# Reading a nanobody's interface with a response regulator

The starting design is a 112-residue nanobody that sits against helices and a loop of a response regulator transcription factor from a Chthoniobacterales bacterium. All structures here are modelled, and their binding effects are predicted, not measured.

Target sequence: MRVLIADDERAFATTFADLLRSCGHEVVDVVFSGLDAIRSYHRHRPDVVLMDFNMARLNGLTACRNILSSDPAGRIIFLTGVSNAADLDPLLSGAIASLRKPIKVQELEDVLRNLQGGPAAPAQADGK

Starting nanobody: EVQLVESGGGLVQAGGSLRLSCVASGINISNDALAWYRQPPGNERDWVATIHEEDAVYADSVKGRFTVSRDNAKNTLYLQMNSLEPEDTATYYCWDLDHEIWGQGTLVTVSS

Folding the sequences together gives this model.
Amino acid sequence: MRVLIADDERAFATTFADLLRSCGHEVVDVVFSGLDAIRSYHRHRPDVVLMDFNMARLNGLTACRNILSSDPAGRIIFLTGVSNAADLDPLLSGAIASLRKPIKVQELEDVLRNLQGGPAAPAQADGK
Amino acid sequence: EVQLVESGGGLVQAGGSLRLSCVASGINISNDALAWYRQPPGNERDWVATIHEEDAVYADSVKGRFTVSRDNAKNTLYLQMNSLEPEDTATYYCWDLDHEIWGQGTLVTVSS
């Protein structure tokens, strides 16, 4: 999948990007603010955005709403370390999921597979 | 009643400039993230710019030519458009991200 990562914890974001690449995903960009997430989304049109909720300059919730207002088919998954579920209400955000850090790549892949509406199978099941 | 009202659109020759305004009423936009969008004739609505506090990001197609700003005392968002080209022809909308409100739009036509 083509993945955009938006998270202002730079060490986490770059390490997670490397992990996703080692699992066969393409990380199209890594950005550190909600404003840059908006710009990078429109530039790259990723398959999915991994977005931290709390970021400088513009928080992830507001960035999510901006992206979805121009692309309602956009797929945004919050990755967060916060324990307060009220900060992560996907019904208010329009995000497709919220996952708690630390996140394993397999948990992310499970979310994406379930959202494709098929049986639990690889994203390209033909020839696999 | 809560609304955003755009103004300042019109016909302009290529290379010209326009300044669009978006005046908010019924809400205070001073702490809000605000955006400009445009819809070219017969096309999908495109993102133009987003501003939060003093920080702004722009679509690649307008960067360096357009500047977004706001005047919180007037409850108003601005879009300064310079070096206009025919491809900038569109209806321009403002959007308040925090209140989730669109304006009604103002038409900009850029002729060669």

Numbering runs sequentially along each chain, without an antibody scheme. Target residues are always marked as such; the rest belong to the binder.

The CDR2 loop covers target Leu35, Arg57 and Leu58, while CDR3 lies along target Thr62, Arg65, Asn66 and Ser69. From the framework, Trp47 rests on target Ile38, Arg39 and His42, Tyr37 hydrogen-bonds to target Asn66 and Ser69, and Asp60 pairs with target Arg43. Each round modifies the best design so far, called the reference.

## Across the CDR loops

Problem 1. If the reference acquires A35N/Y58L/E100L, which way does predicted binding move?

Solution. Downward, most likely, so the reference stays. Ala35 and Tyr58 only graze target Asn66 and Arg39, respectively, whereas Glu100 forms a salt bridge with target Arg65. Leucine cannot keep that bridge, but the variant has no reliable placement, leaving the cause open.

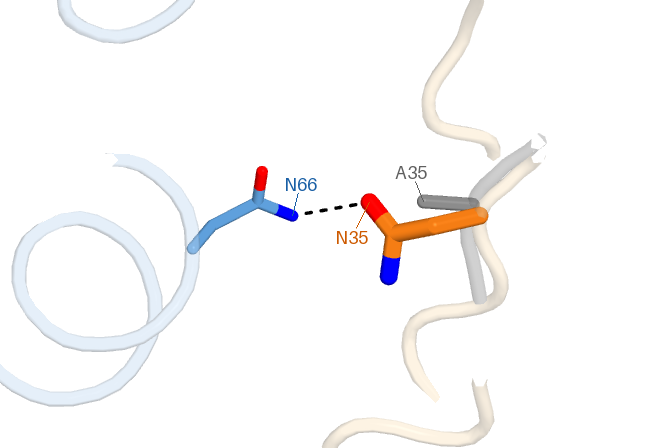
A35N beside target Asn66, with the old side chain gray, the new one orange and the target blue. In every panel, a dashed line is a polar contact in that particular model; the description keeps to bonds found in a majority of the models.

Problem 2. Does H52F/L97T/H99E sacrifice binding strength?

Solution. No, predicted strength is about the same, and the reference stays. Phe52 gives up histidine's hydrogen bond to the backbone of target Arg57 but reaches target Leu35. Thr97 adds contact with target Arg65 and a hydrogen bond to target Asn66, while position 99 remains unengaged. Gains and losses may cancel.

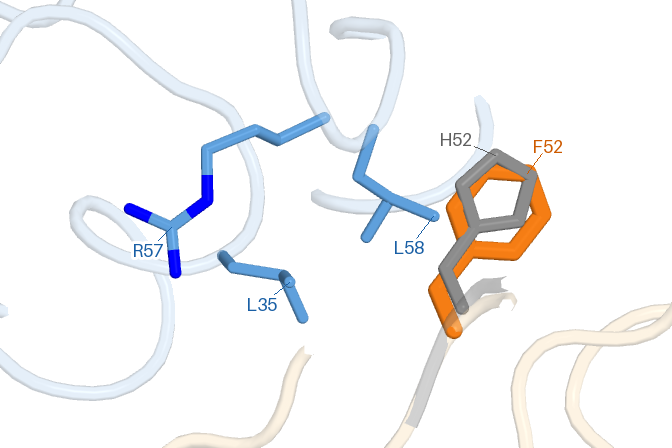
H52F with target Leu35, Arg57 and Leu58.

Problem 3. Is T50E/A56T/V57M worth synthesizing for tighter binding?

Solution. No, it is predicted to bind far worse. Thr50 and Val57 lean on target Leu35, which Ala56 just brushes. No dependable pose emerges, though a charged glutamate beside that leucine is a plausible liability.

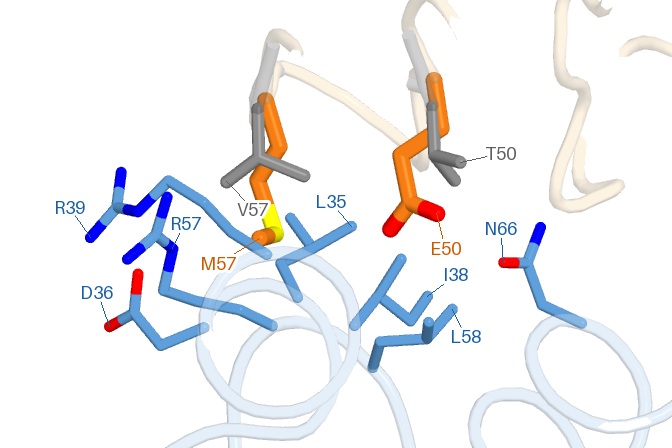
V57M and T50E laid onto the reference pose, near target Leu35, Ile38 and Arg39.

Problem 4. Does T50L/Y58F/L97F leave affinity intact?

Solution. No, predicted affinity drops sharply. Thr50 meets target Leu35, and Leu97 meets target Thr62 and Asn66. Their larger replacements may crowd these sites, but the variant cannot be placed with confidence.

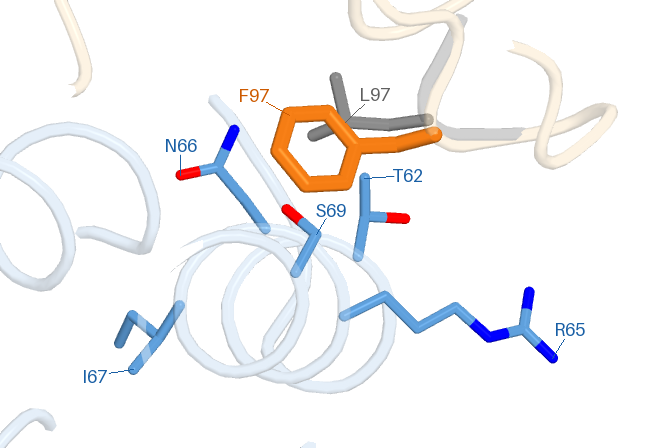
L97F laid onto the reference pose, near target Thr62, Arg65 and Asn66.

Problem 5. Suppose the reference gains A33V/D98Q/E100Y: where does binding go?

Solution. Far downward, by prediction. Ala33 and Asp98 lightly touch target Thr62, and Glu100 pairs with target Arg65. All three side chains grow and two negative charges vanish; without a settled pose, these effects cannot be separated.

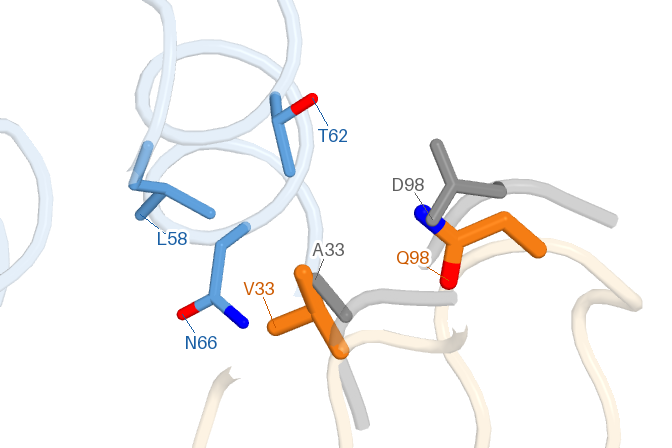
A33V and D98Q with target Leu58, Thr62 and Asn66.

## Around target Arg57 and Leu58

Problem 6. Does D55F cost binding strength?

Solution. Yes, predicted strength falls. Asp55 forms a salt bridge with target Arg57, which phenylalanine cannot supply. The new pose is uncertain, but this lone substitution suggests that the charge pair matters.

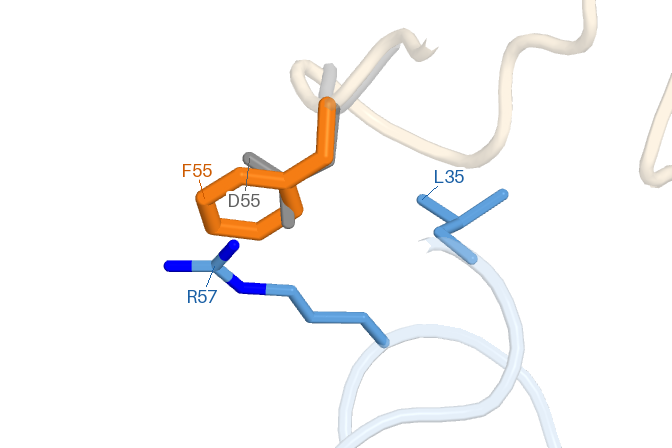
D55F with target Leu35 and Arg57.

Problem 7. Is A33L worth making if the goal is a tighter complex?

Solution. No, it is expected to bind worse. Ala33 skims target Leu58 and Thr62, which might suggest room to fill. Yet leucine yields no convincing pose, so the space probably suits only a small side chain.

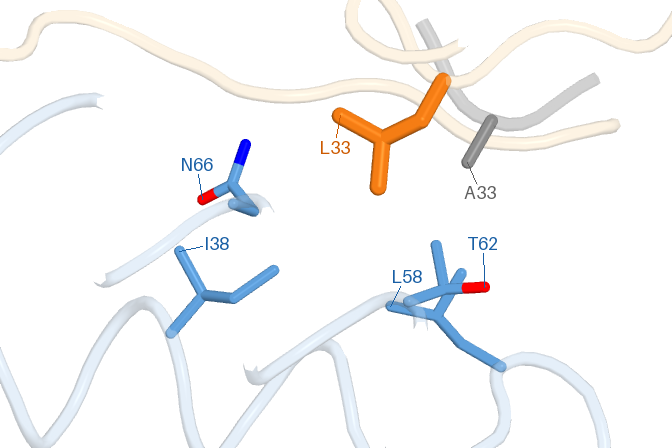
A33L with target Ile38, Leu58, Thr62 and Asn66.

Problem 8. Does affinity stay intact with D55N/V57T/Y58R?

Solution. No, computed affinity falls steeply. Asn55 lacks the charge that pairs with target Arg57, Thr57 brings polarity toward target Leu35, and Arg58 adds positive charge near target Arg39. Any could hurt, though no trustworthy pose shows which does.

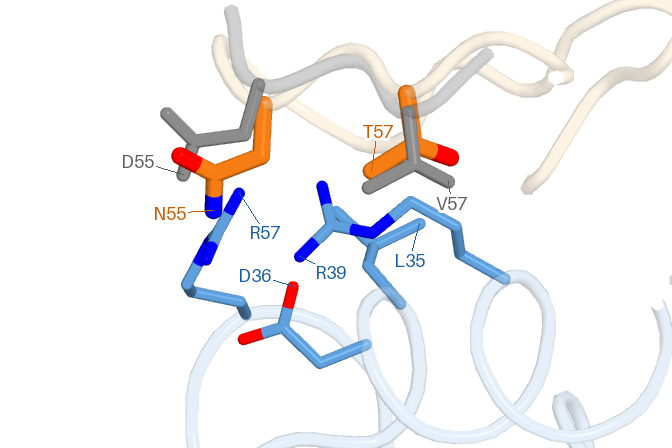
V57T and D55N laid onto the reference pose, near target Leu35, Arg39 and Arg57.

Problem 9. Which direction would binding take with A33F/D55S/E100L?

Solution. A long way down, the prediction says. The salt bridges to target Arg57 and Arg65 both lose their acidic partners, and a ring replaces little Ala33. The pose is unresolved, but the result fits the single substitutions at positions 33 and 55.

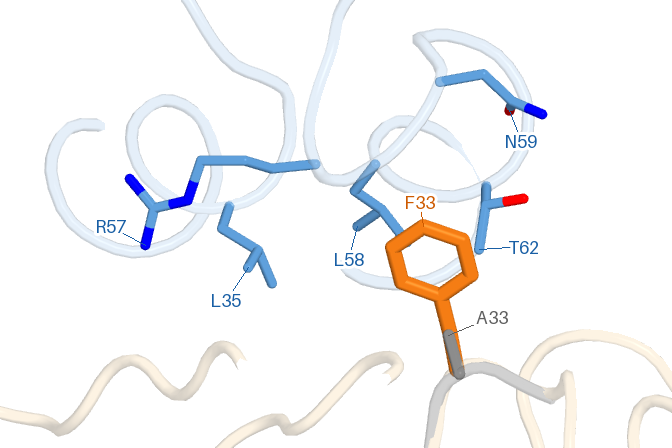
A33F laid onto the reference pose, near target Leu35, Leu58 and Thr62.

Problem 10. Does H52F alone sacrifice binding strength?

Solution. No, predicted strength improves, and this becomes the reference. Phe52 keeps contact with target Arg57 and Leu58 and adds target Leu35. Covering both leucines apparently outweighs histidine's lost backbone hydrogen bond. By inference, L97T/H99E together offset this benefit in round 2.

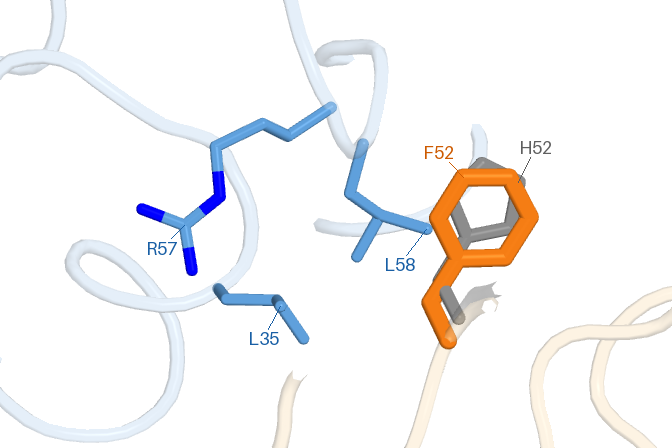
H52F among target Leu35, Arg57 and Leu58.

## CDR2, CDR3 and the helix bearing target Asn66

Problem 11. Is E54D/W95Q/L97T worth synthesizing for tighter binding?

Solution. Likely yes: predicted binding improves, and all three substitutions join the reference. Gln95 hydrogen-bonds to target Ser69, where tryptophan simply rests, while Tyr37 trades its bond to that serine for packing. Thr97 keeps leucine's contacts and adds target Arg65, and Asp98 gains hydrogen bonds to target Thr62 and, through its own backbone, target Arg65. Position 54 makes no lasting contact. Smaller polar residues seem to suit this polar helix, although no substitution earns the credit alone.

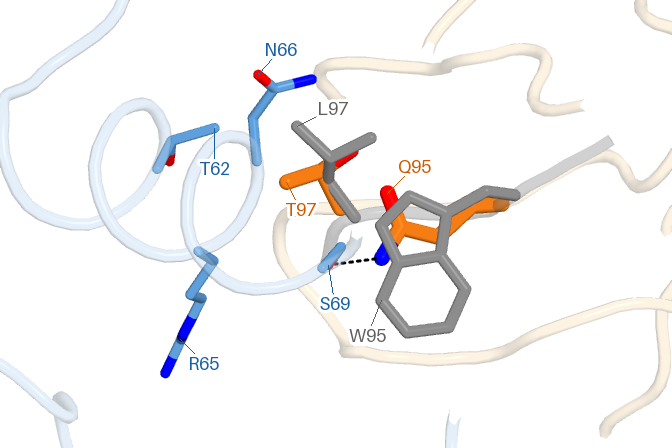
L97T and W95Q with target Thr62, Arg65, Asn66 and Ser69.

Problem 12. Does T50K/F52Y/V57M leave affinity intact?

Solution. No, modelled affinity drops greatly. In the reference, Thr50 nestles against target Leu35 and Ile38 and hydrogen-bonds to target Asn66, while Phe52 and Val57 also cover target Leu35. A long, charged lysine may fit poorly there, as may tyrosine's hydroxyl or the longer methionine; the variant's placement is too uncertain to tell.

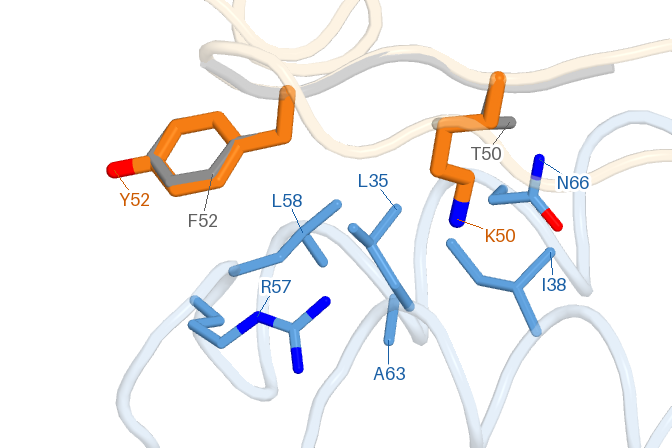
F52Y and T50K laid onto the reference pose, near target Leu35, Ile38, Leu58 and Asn66.

Problem 13. If the reference acquires T97H, which way does binding move?

Solution. Downward, by prediction. His97 hydrogen-bonds to target Asn66 but loses threonine's contacts with target Thr62 and Arg65, and Asp98 loses its bonds to both. The ring probably pushes the loop out of position.

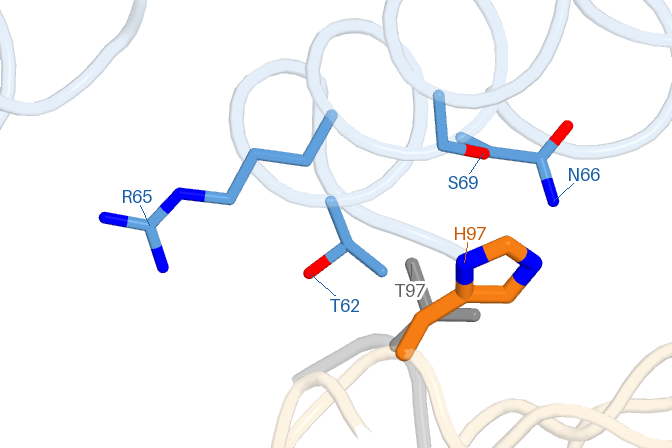
T97H with target Thr62, Arg65, Asn66 and Ser69.

Problem 14. Does D55Y give up binding strength?

Solution. Yes, the predicted loss is large. Like phenylalanine, tyrosine removes the salt bridge to target Arg57 and gives no firm pose. An aromatic ring seems a poor substitute for that charge.

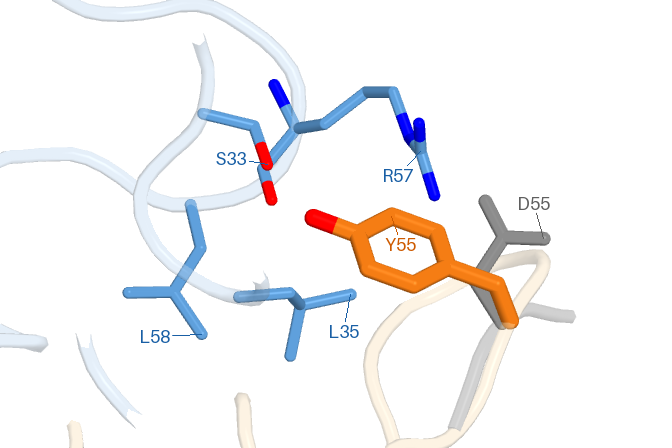
D55Y laid onto the reference pose, near target Leu35, Arg57 and Leu58.

Problem 15. Is T97Q worth making for a tighter grip?

Solution. No, it is predicted to bind worse. Of threonine's partners, Gln97 retains only target Asn66, and the Asp98 backbone loses its bond to target Arg65. Polarity alone appears insufficient here; compact shape probably matters too.

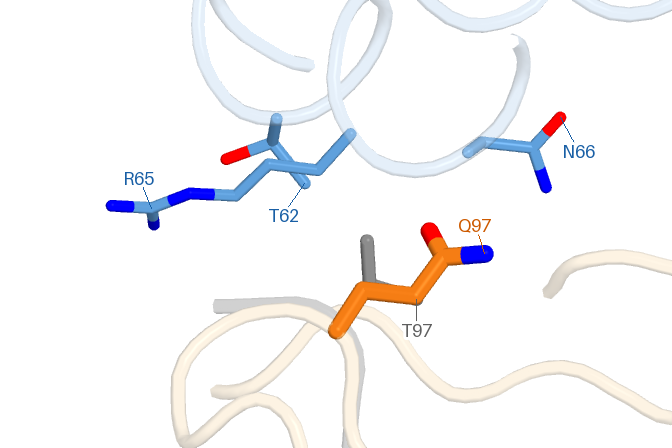
T97Q with target Thr62, Arg65 and Asn66.

Problem 16. Does Y58Q/D98N/E100Q leave affinity as it is?

Solution. No, predicted affinity actually increases, making this the reference. Gln58, like tyrosine, only grazes target Arg39. Asn98 loses aspartate's hydrogen bonds, and Gln100 stays against target Arg65 without a salt bridge. Thr97 gains a hydrogen bond to target Asn66, but the contacts do not readily explain the improvement.

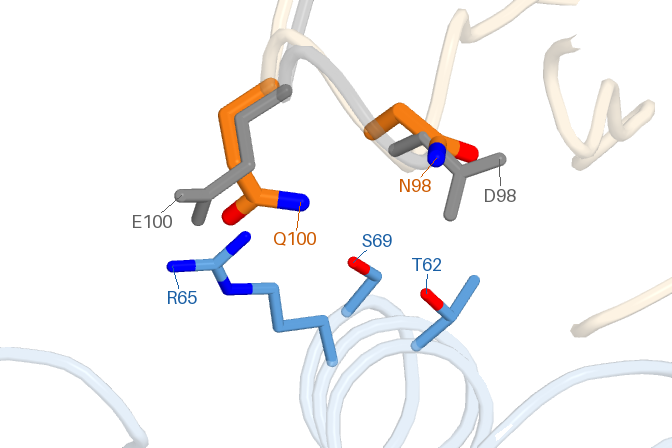
D98N and E100Q with target Thr62, Arg65 and Ser69.

## The whole interface

The best design carries H52F/E54D/Y58Q/W95Q/L97T/D98N/E100Q. It is predicted to bind far better than the start, with a confidently modelled interface.

Final nanobody: EVQLVESGGGLVQAGGSLRLSCVASGINISNDALAWYRQPPGNERDWVATIFEDDAVQADSVKGRFTVSRDNAKNTLYLQMNSLEPEDTATYYCQDTNHQIWGQGTLVTVSS

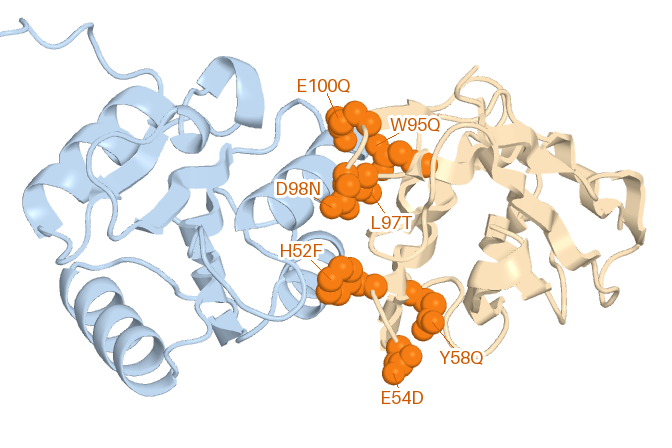
The final complex, with the target pale blue, the binder pale orange and side chains that differ from the start as orange spheres.

The predictions favor nonpolar cover for target Leu35 and Leu58, supplied by Phe52, beside an acidic Asp55 for target Arg57. They also favor a small Ala33. Thr50 and Val57 look worth keeping, although their replacements appear only in combinations. Framework Tyr37, Trp47 and Asp60 carry contacts in both the starting and final designs and remain untested.

Along the helix bearing target Asn66, the predictions favor compact Thr97, accompanied by polar Gln95 and Gln100; a salt bridge to target Arg65 appears dispensable. They argue against enlarging position 33, putting long or charged side chains at 50, removing the charge at 55, or replacing Thr97 with histidine or glutamine.